# Mutating a minibinder against a Bacillaceae ABC transporter permease

An isoleucine, sitting beside an aspartate on one strand, was the most distinctive residue of this site, offering a hydrophobic surface right next to a negative charge. It belonged to an ABC transporter permease from Bacillaceae, of which the sequence below may be a single domain.

Target: MGIRKECKCKSSAFRAVNTATSIPFPVANTFGRVLFSNEQFDLANEYNPATSTFVAKTAGIYFFTSAIIFRPNNLNVDYEVQLQFTVNGSAPDVEVDYTGFNAAIFNVVEVNDILRLNAGDRVEVIALSTTPGSILADSRVRFAGARFPSPTA

Starting minibinder: GRSGLRSVEVTVRPRPDYFRITAVVRAVRDGRPQRFVSETLISRGRTTLERVLARAERILARQVRVWRRGFRWLGAPADLESARVIVDDR

In silico complex, binder last:
């Protein structure tokens, strides 16, 4: 009879922001990737800032958060912005959701989710706006996450 | 363990130049209270309180779904004691 070994896994958490370059969304109603190339920390080396991709090294339950500031090209129209996570390039079971109405200042669109991931699963952020515009380069434009302590450990 | 989801409250605070929407999820994890807070600021611009309240209701509904699902995956009680939108106009 072997003794069950508790996994003393490395903590999983990361945070990245987009402070370098605004991200154009020139075509309405078309999803595009949101990029966060300025990595602030990554405890388990799971985030690739070059591709803005989180890849889980450990199966588990993860919390994710992302926020953007969207600036429409035309400030005189109502519009909506969607911000969502994808798992392995698809959002079949991830609820899309945040929509916002036009605001020239202090308009932050934010999404949070809890995802059950297998090791190797890839999480990315996509956005869509009903009017052309761009995502600002700002430290409030962020992608972060952490793994909950494992209930199976 | 003594873990479980407790409540989700979304508070809309009108201010002179913007609306502040604060979502607070309250839970207990291994006997300790936990709070998860997120905020959205919406310029008054062309929006109205009615539209902001509709947005707050969607935020509430999503947070309820996400956190109930999350706590079920964690093997913990996920029934909420309360879930509501509040307007705090001081």
């Amino acid at each position: 009879m072997g003794i069950r070994k508790e996994c003393k896994c490395k903590s999983s958490a990361f945070r990245a922001v987009n402070t370098a370059t605004s991200i154009p969304f020139p075509v309405a109603n078309t999803f595009g990737r949101v990029l966060f190339s300025n990595e602030q920390f990554d405890l388990a080396n799971e985030y690739n800032p070059a591709t803005s991709t989180f890849v889980a090294k450990t199966a588990g339950i993860y919390f994710f958060t992302s926020a953007i500031i969207f600036r429409p090209n035309n400030l005189n129209v109502d519009y909506e912005v969607q911000l969502q996570f994808t798992v392995n390039g698809s959002a079949p079971d991830v609820e899309v959701d945040y929509t916002g109405f036009n605001a020239a200042i202090f308009n932050v669109v934010e999404v949070n989710d809890i995802l059950r991931l297998n090791a190797g699963d890839r999480v990315e952020v996509i956005a869509l706006s009903t009017t052309p515009g761009s995502i600002l380069a700002d430290s409030r434009v962020r992608f972060a996450g952490a793994r909950f302590p494992s209930p199976t450990a | 363990g003594r873990s479980g989801l407790r409540s989700v409250e979304v508070t809309v605070r009108p201010r002179p130049d913007y609306f502040r929407i604060t979502a607070v999820v309250r839970a207990v994890r291994d006997g300790r209270p936990q709070r998860f807070v997120s905020e959205t600021l919406i310029s008054r611009g062309r929006t109205t309180l009615e539209r902001v309240l509709a947005r707050a209701e969607r935020i509430l509904a999503r947070q309820v779904r996400v956190w109930r699902r999350g706590f079920r995956w964690l093997g913990a009680p996920a029934d909420l004691e309360s879930a509501r939108v509040i307007v705090d106009d001081r």

All structures and binding outcomes here were computed, and none was measured.

The binder's first helix lay across that isoleucine, the target's Ile114, while its third strand made a backbone hydrogen bond with target Val108. Each mutant was compared with the parent sequence, meaning the best design up to that point.

## 1. E39I, R65K and R69A

The predicted affinity conferred by E39I, R65K and R69A fell far short of the parent sequence's. Glu39, on the third strand, had only grazed target Glu110. On the helix, Arg65 had formed a salt bridge with target Glu95, and Arg69 had paired with target Asp113 while hydrogen-bonding to the Ile114 backbone. The mutant could not be placed reliably, and no single replacement could be blamed.

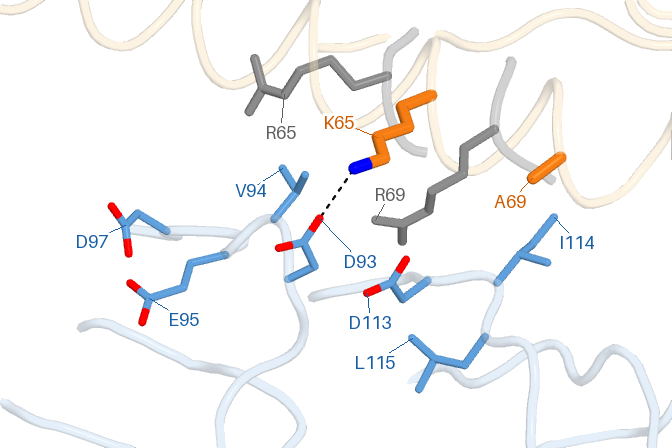
R69A and R65K near target Glu95, Asp113 and Ile114, with old side chains gray, new ones orange and target residues blue. These views use one predicted model apiece and draw its polar contacts as dashes; the text counts only contacts that most of the models share.

## 2. W73I

W73I was expected to weaken binding severely. The helix's Trp73 had spread over target Ile61, Ile114, Leu115 and Arg116. Isoleucine packed only against Ile61, though its backbone hydrogen-bonded to Arg116. Elsewhere, binder Tyr18 met target Ile105, and binder Arg62 lost its hydrogen bond to the target's Asn112 backbone. The patch seemed to need the breadth of the indole ring as well as its hydrophobicity.

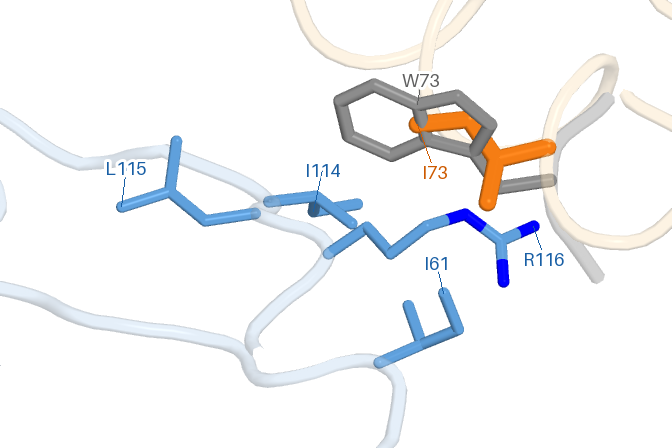
W73I beside target Ile61, Ile114, Leu115 and Arg116.

## 3. R69Y

The binder with R69Y was predicted to be a far weaker hit than the parent sequence. No credible pose emerged. Tyrosine can donate a hydrogen bond but carries no positive charge, so losing the salt bridge to target Asp113 was a likely cause.

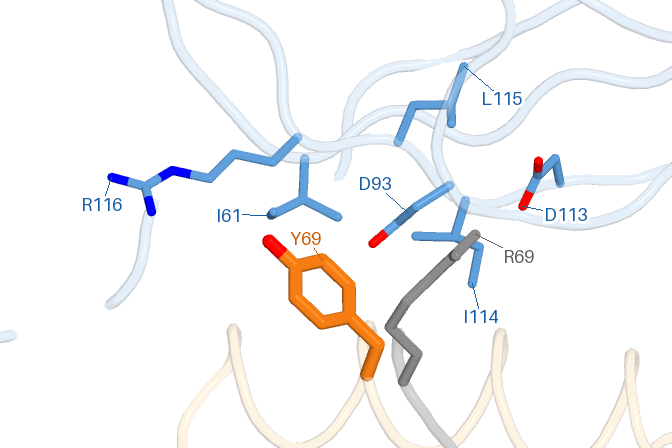
R69Y near target Asp93, Asp113 and Ile114.

## 4. L74Y

With L74Y, modelled binding to the target was diminished. Leu74, on the helix, had rested against target Ile61 and Phe148. Tyrosine kept Phe148 and reached Pro149 but left Ile61, suggesting that the longer, more polar side chain fitted this hydrophobic spot less well. Binder Ser38 also picked up target Glu110, while binder Ser43 let go of target Ile105.

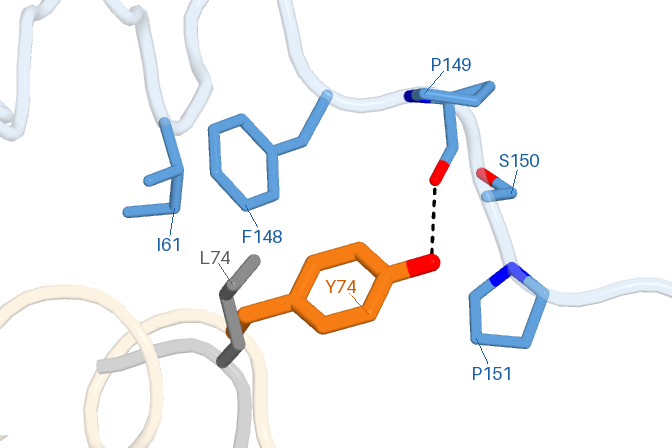
L74Y among target Ile61, Phe148 and Pro149.

## 5. I59V

Predicted engagement of the target by the I59V mutant stayed about the same. Neither residue at this helix position touched the target consistently, so removing one carbon had little to disturb. Binder Ser43 again lost its packing on target Ile105, at no evident cost.

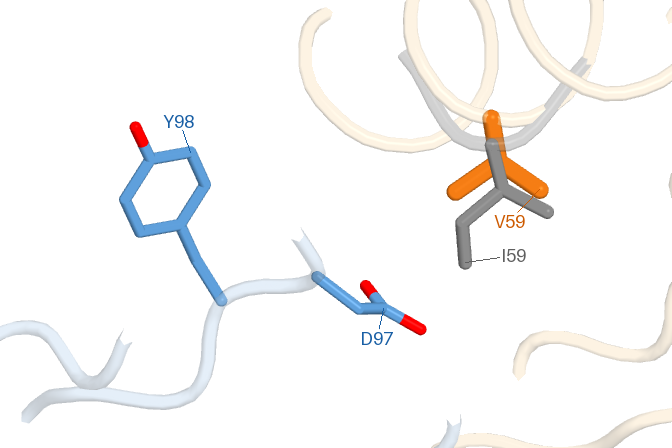
I59V with target Asp97 and Tyr98.

## 6. S43E, R46K and R55F

The computed affinity conferred by S43E, R46K and R55F roughly equalled that of the parent sequence. On the third strand, glutamate packed against target Ala104 where serine had met Ile105. In the following loop, lysine gave up Arg46's faint contacts with target Asn76, Asp78 and Asn102. On the helix, Arg55 had lain on target Tyr98 and Thr99, whereas phenylalanine just brushed Tyr98. Binder Arg58 gained a salt bridge to target Glu80, so gains and losses may have cancelled.

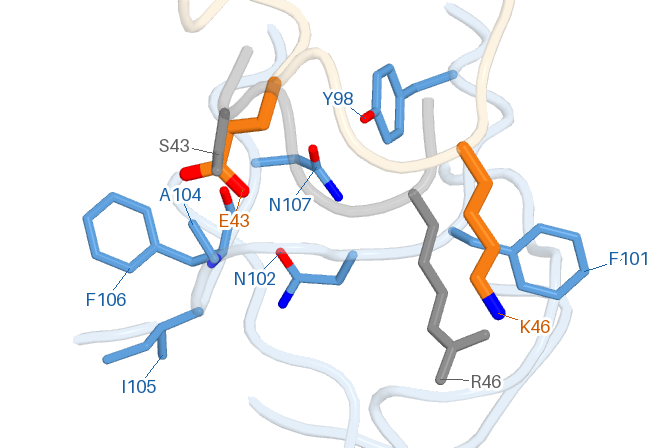
S43E and R46K near target Asn102, Ala104 and Ile105.

## 7. Q63R

Q63R was expected to leave binding much as it was. The helix's Gln63 had scarcely reached target Asn112, and the longer arginine packed against it, though without forming a salt bridge. Binder Ser43 exchanged its contact with target Ile105 for a hydrogen bond to the Asn102 backbone. Together these adjustments apparently amounted to little.

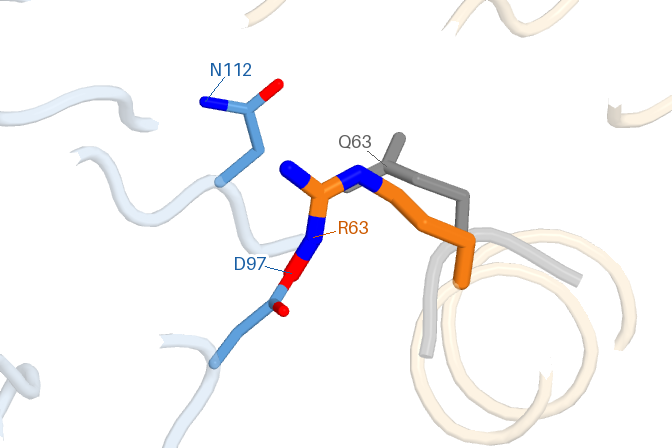
Q63R with target Asp97 and Asn112.

## 8. R2L, R62H and W67H

Carrying R2L, R62H and W67H, the binder was a much weaker predicted hit than the parent sequence. Arg2, in a loop, had made no lasting contact. On the helix, Arg62 had bonded to target Asp113 and the Asn112 backbone, and Trp67 had covered target Phe63 and Ile114. Histidine is mostly neutral, shorter than arginine and more polar than tryptophan, so either helix replacement could have left the mutant without a dependable pose, as it proved to be.

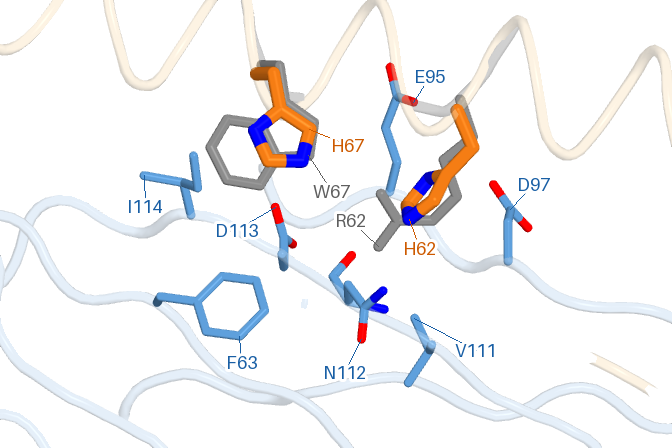
R62H and W67H, laid onto the parent's pose, near target Phe63, Asn112, Asp113 and Ile114.

## 9. S43G

With S43G, modelled binding to the target was enhanced. Ser43 had packed on target Ile105, whereas glycine used its backbone to hydrogen-bond with target Asn107 and the Phe101 backbone. Binder Tyr18 now met Ile105, and binder Ser38 met target Glu110. Having no side chain, glycine probably let the strand approach more closely than serine or glutamate had. This mutant became the parent sequence.

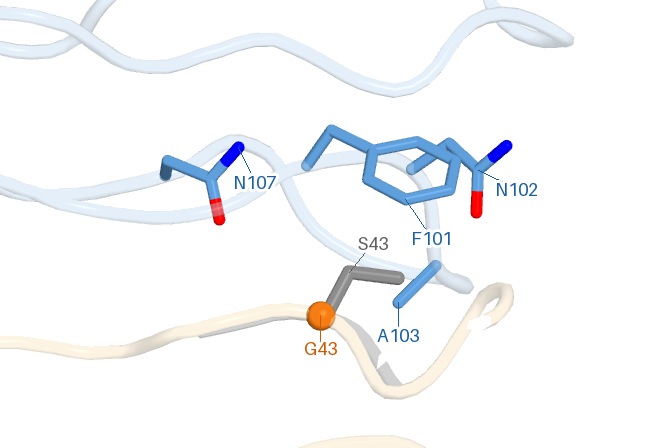
S43G near target Phe101 and Asn107, with the old binder laid onto the new pose.

## 10. R69V

Predicted engagement by the R69V mutant waned sharply. In the new parent sequence, Arg69 bridged both Asp93 and Asp113 of the target and still bonded to the Ile114 backbone. Valine's short hydrocarbon side chain could do none of this, and no convincing pose was found. As with tyrosine and alanine, the missing guanidinium group was the likely common thread.

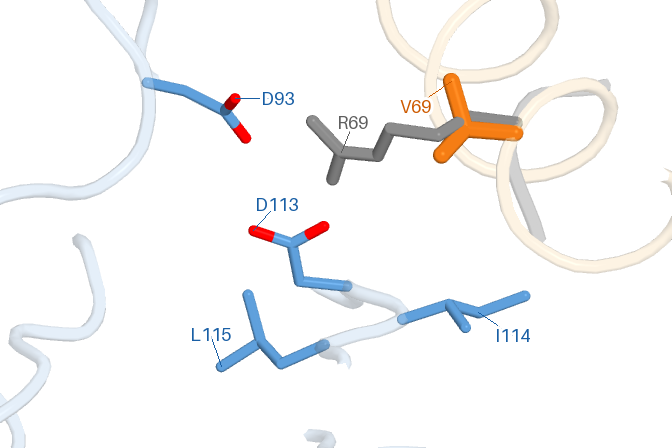
R69V, laid onto the parent's pose, near target Asp93, Asp113 and Ile114.

## 11. R29L

The predicted affinity conferred by R29L exceeded that of the parent sequence. Arg29, on the second strand, had only skimmed target Pro149, but leucine packed against target Phe148. A nonpolar side chain presumably suited that aromatic ring better than a charged one did. R29L joined S43G in the parent sequence.

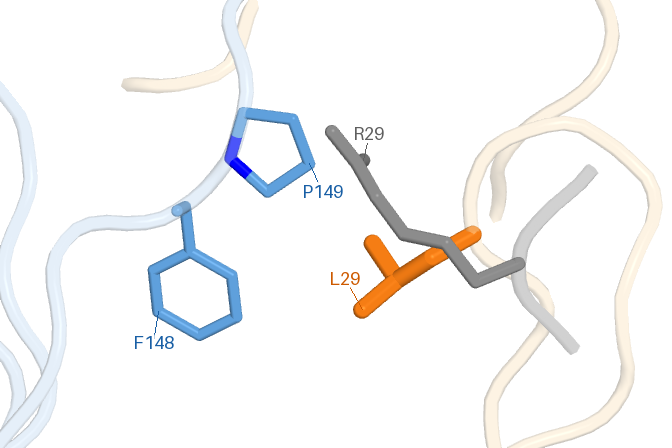
R29L beside target Phe148 and Pro149.

## 12. R44K

R44K was expected to make little difference to binding. This loop arginine had made only glancing contact with target Asn102, and lysine kept the charge while making no regular contact. Binder Arg62 gained packing on target Glu95, with no evident benefit.

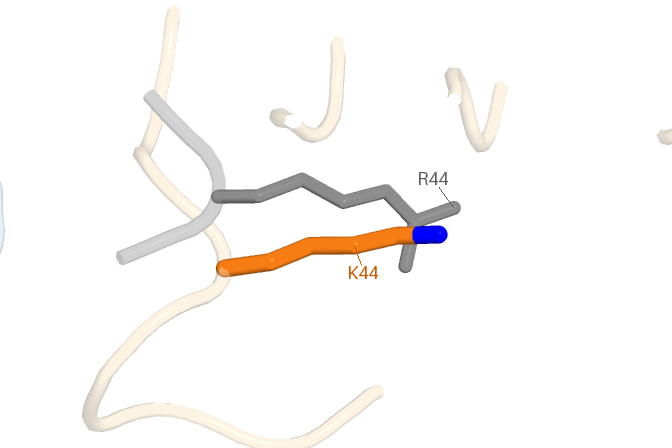
R44K, with no target residue close enough to be drawn.

## 13. E39S

The binder with E39S was, by prediction, a hit comparable to the parent sequence. Glu39 had hydrogen-bonded to target Glu110 through its own backbone. Serine kept that bond and added one between the two backbones, while binder Arg55 gained a salt bridge to target Glu80. The side chain seemed to matter little, perhaps because the main chain made the contact. The replacement was not retained at this point.

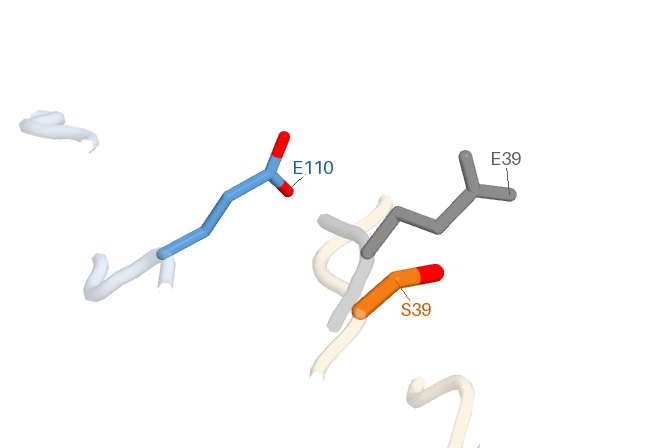
E39S next to target Glu110.

## 14. G1F

With G1F, modelled binding was essentially unaffected. Neither glycine nor phenylalanine at the binder's amino terminus settled on the target, so the added ring had no steady partner.

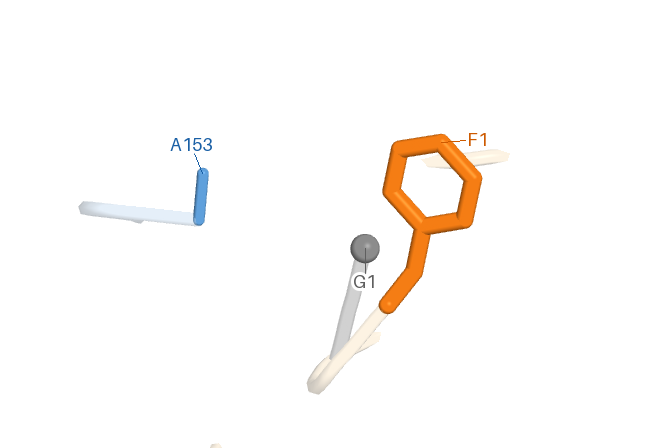
G1F with target Ala153.

## 15. Q34L, E39S and A76L

Predicted engagement by the mutant carrying Q34L, E39S and A76L intensified. On the third strand, Leu34 lightly touched target Phe148, where glutamine had made no stable contact, and Ser39 only brushed target Val108 and Glu110, losing the backbone hydrogen bond. Loop position 76 stayed clear of the target as either alanine or leucine.

The pose also shifted. Binder Phe36 packed on target Asn112, and binder Arg62 on target Glu95. Binder Arg55 left target Thr99 and formed a salt bridge with Asp97, while binder Ser38 left target Glu110. E39S alone had been neutral, and the modest local contacts did not explain the gain, so the credit belonged to the combination. All three replacements were kept.

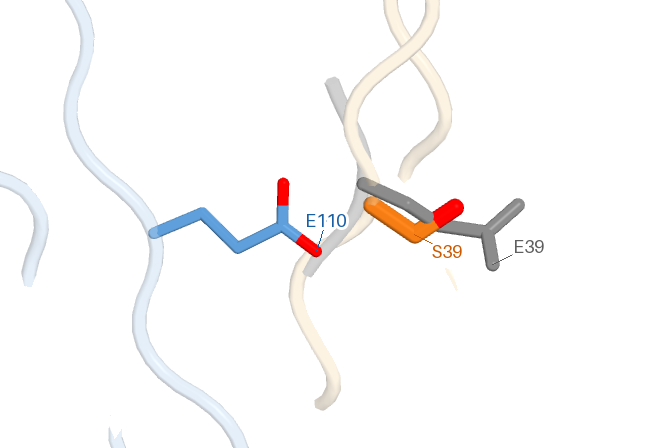
E39S beside target Glu110.

## The final design and what the target wanted

The best design carried R29L, Q34L, E39S, S43G and A76L. It was predicted to bind far better than the starting minibinder, with a confidently modelled interface.

Final sequence: GRSGLRSVEVTVRPRPDYFRITAVVRAVLDGRPLRFVSSTLIGRGRTTLERVLARAERILARQVRVWRRGFRWLGLPADLESARVIVDDR

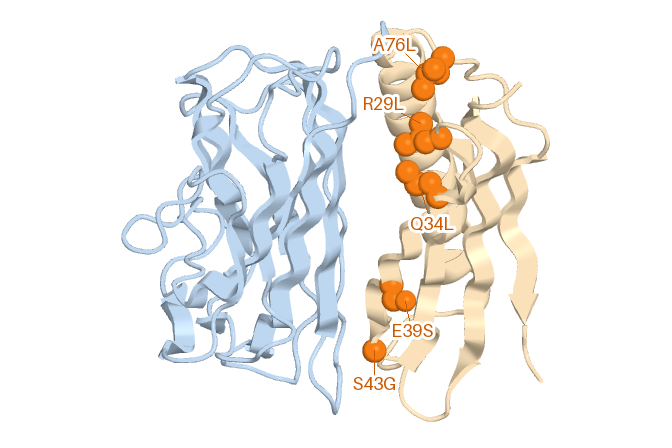
The final complex, with the target pale blue, the binder pale orange and side chains that differ from the start as orange spheres.

The predictions favored a helix that matched both the hydrophobic and the acidic parts of the site. Binder position 69 wanted arginine, for target Asp113 and the Ile114 backbone, and position 73 wanted a broad tryptophan ring over target Ile61, Ile114, Leu115 and Arg116. Leucine suited positions 74 and 29, both against target Phe148. Binder Val66 and Trp67 completed the cover of Ile114, and binder Arg46, Arg55 and Arg62 paired with target Asp78, Asp97 and Glu95, respectively, although none of these was tested alone. Along the third strand, the predictions favored backbone hydrogen bonding, with glycine at position 43 close to target Asn107.

The changes to avoid, by the same predictions, were an uncharged residue at binder position 69, a smaller aliphatic one at 73, tyrosine at 74 and the combination that put histidines at 62 and 67. Single replacements at positions 1, 39, 44, 59 and 63 made little predicted difference.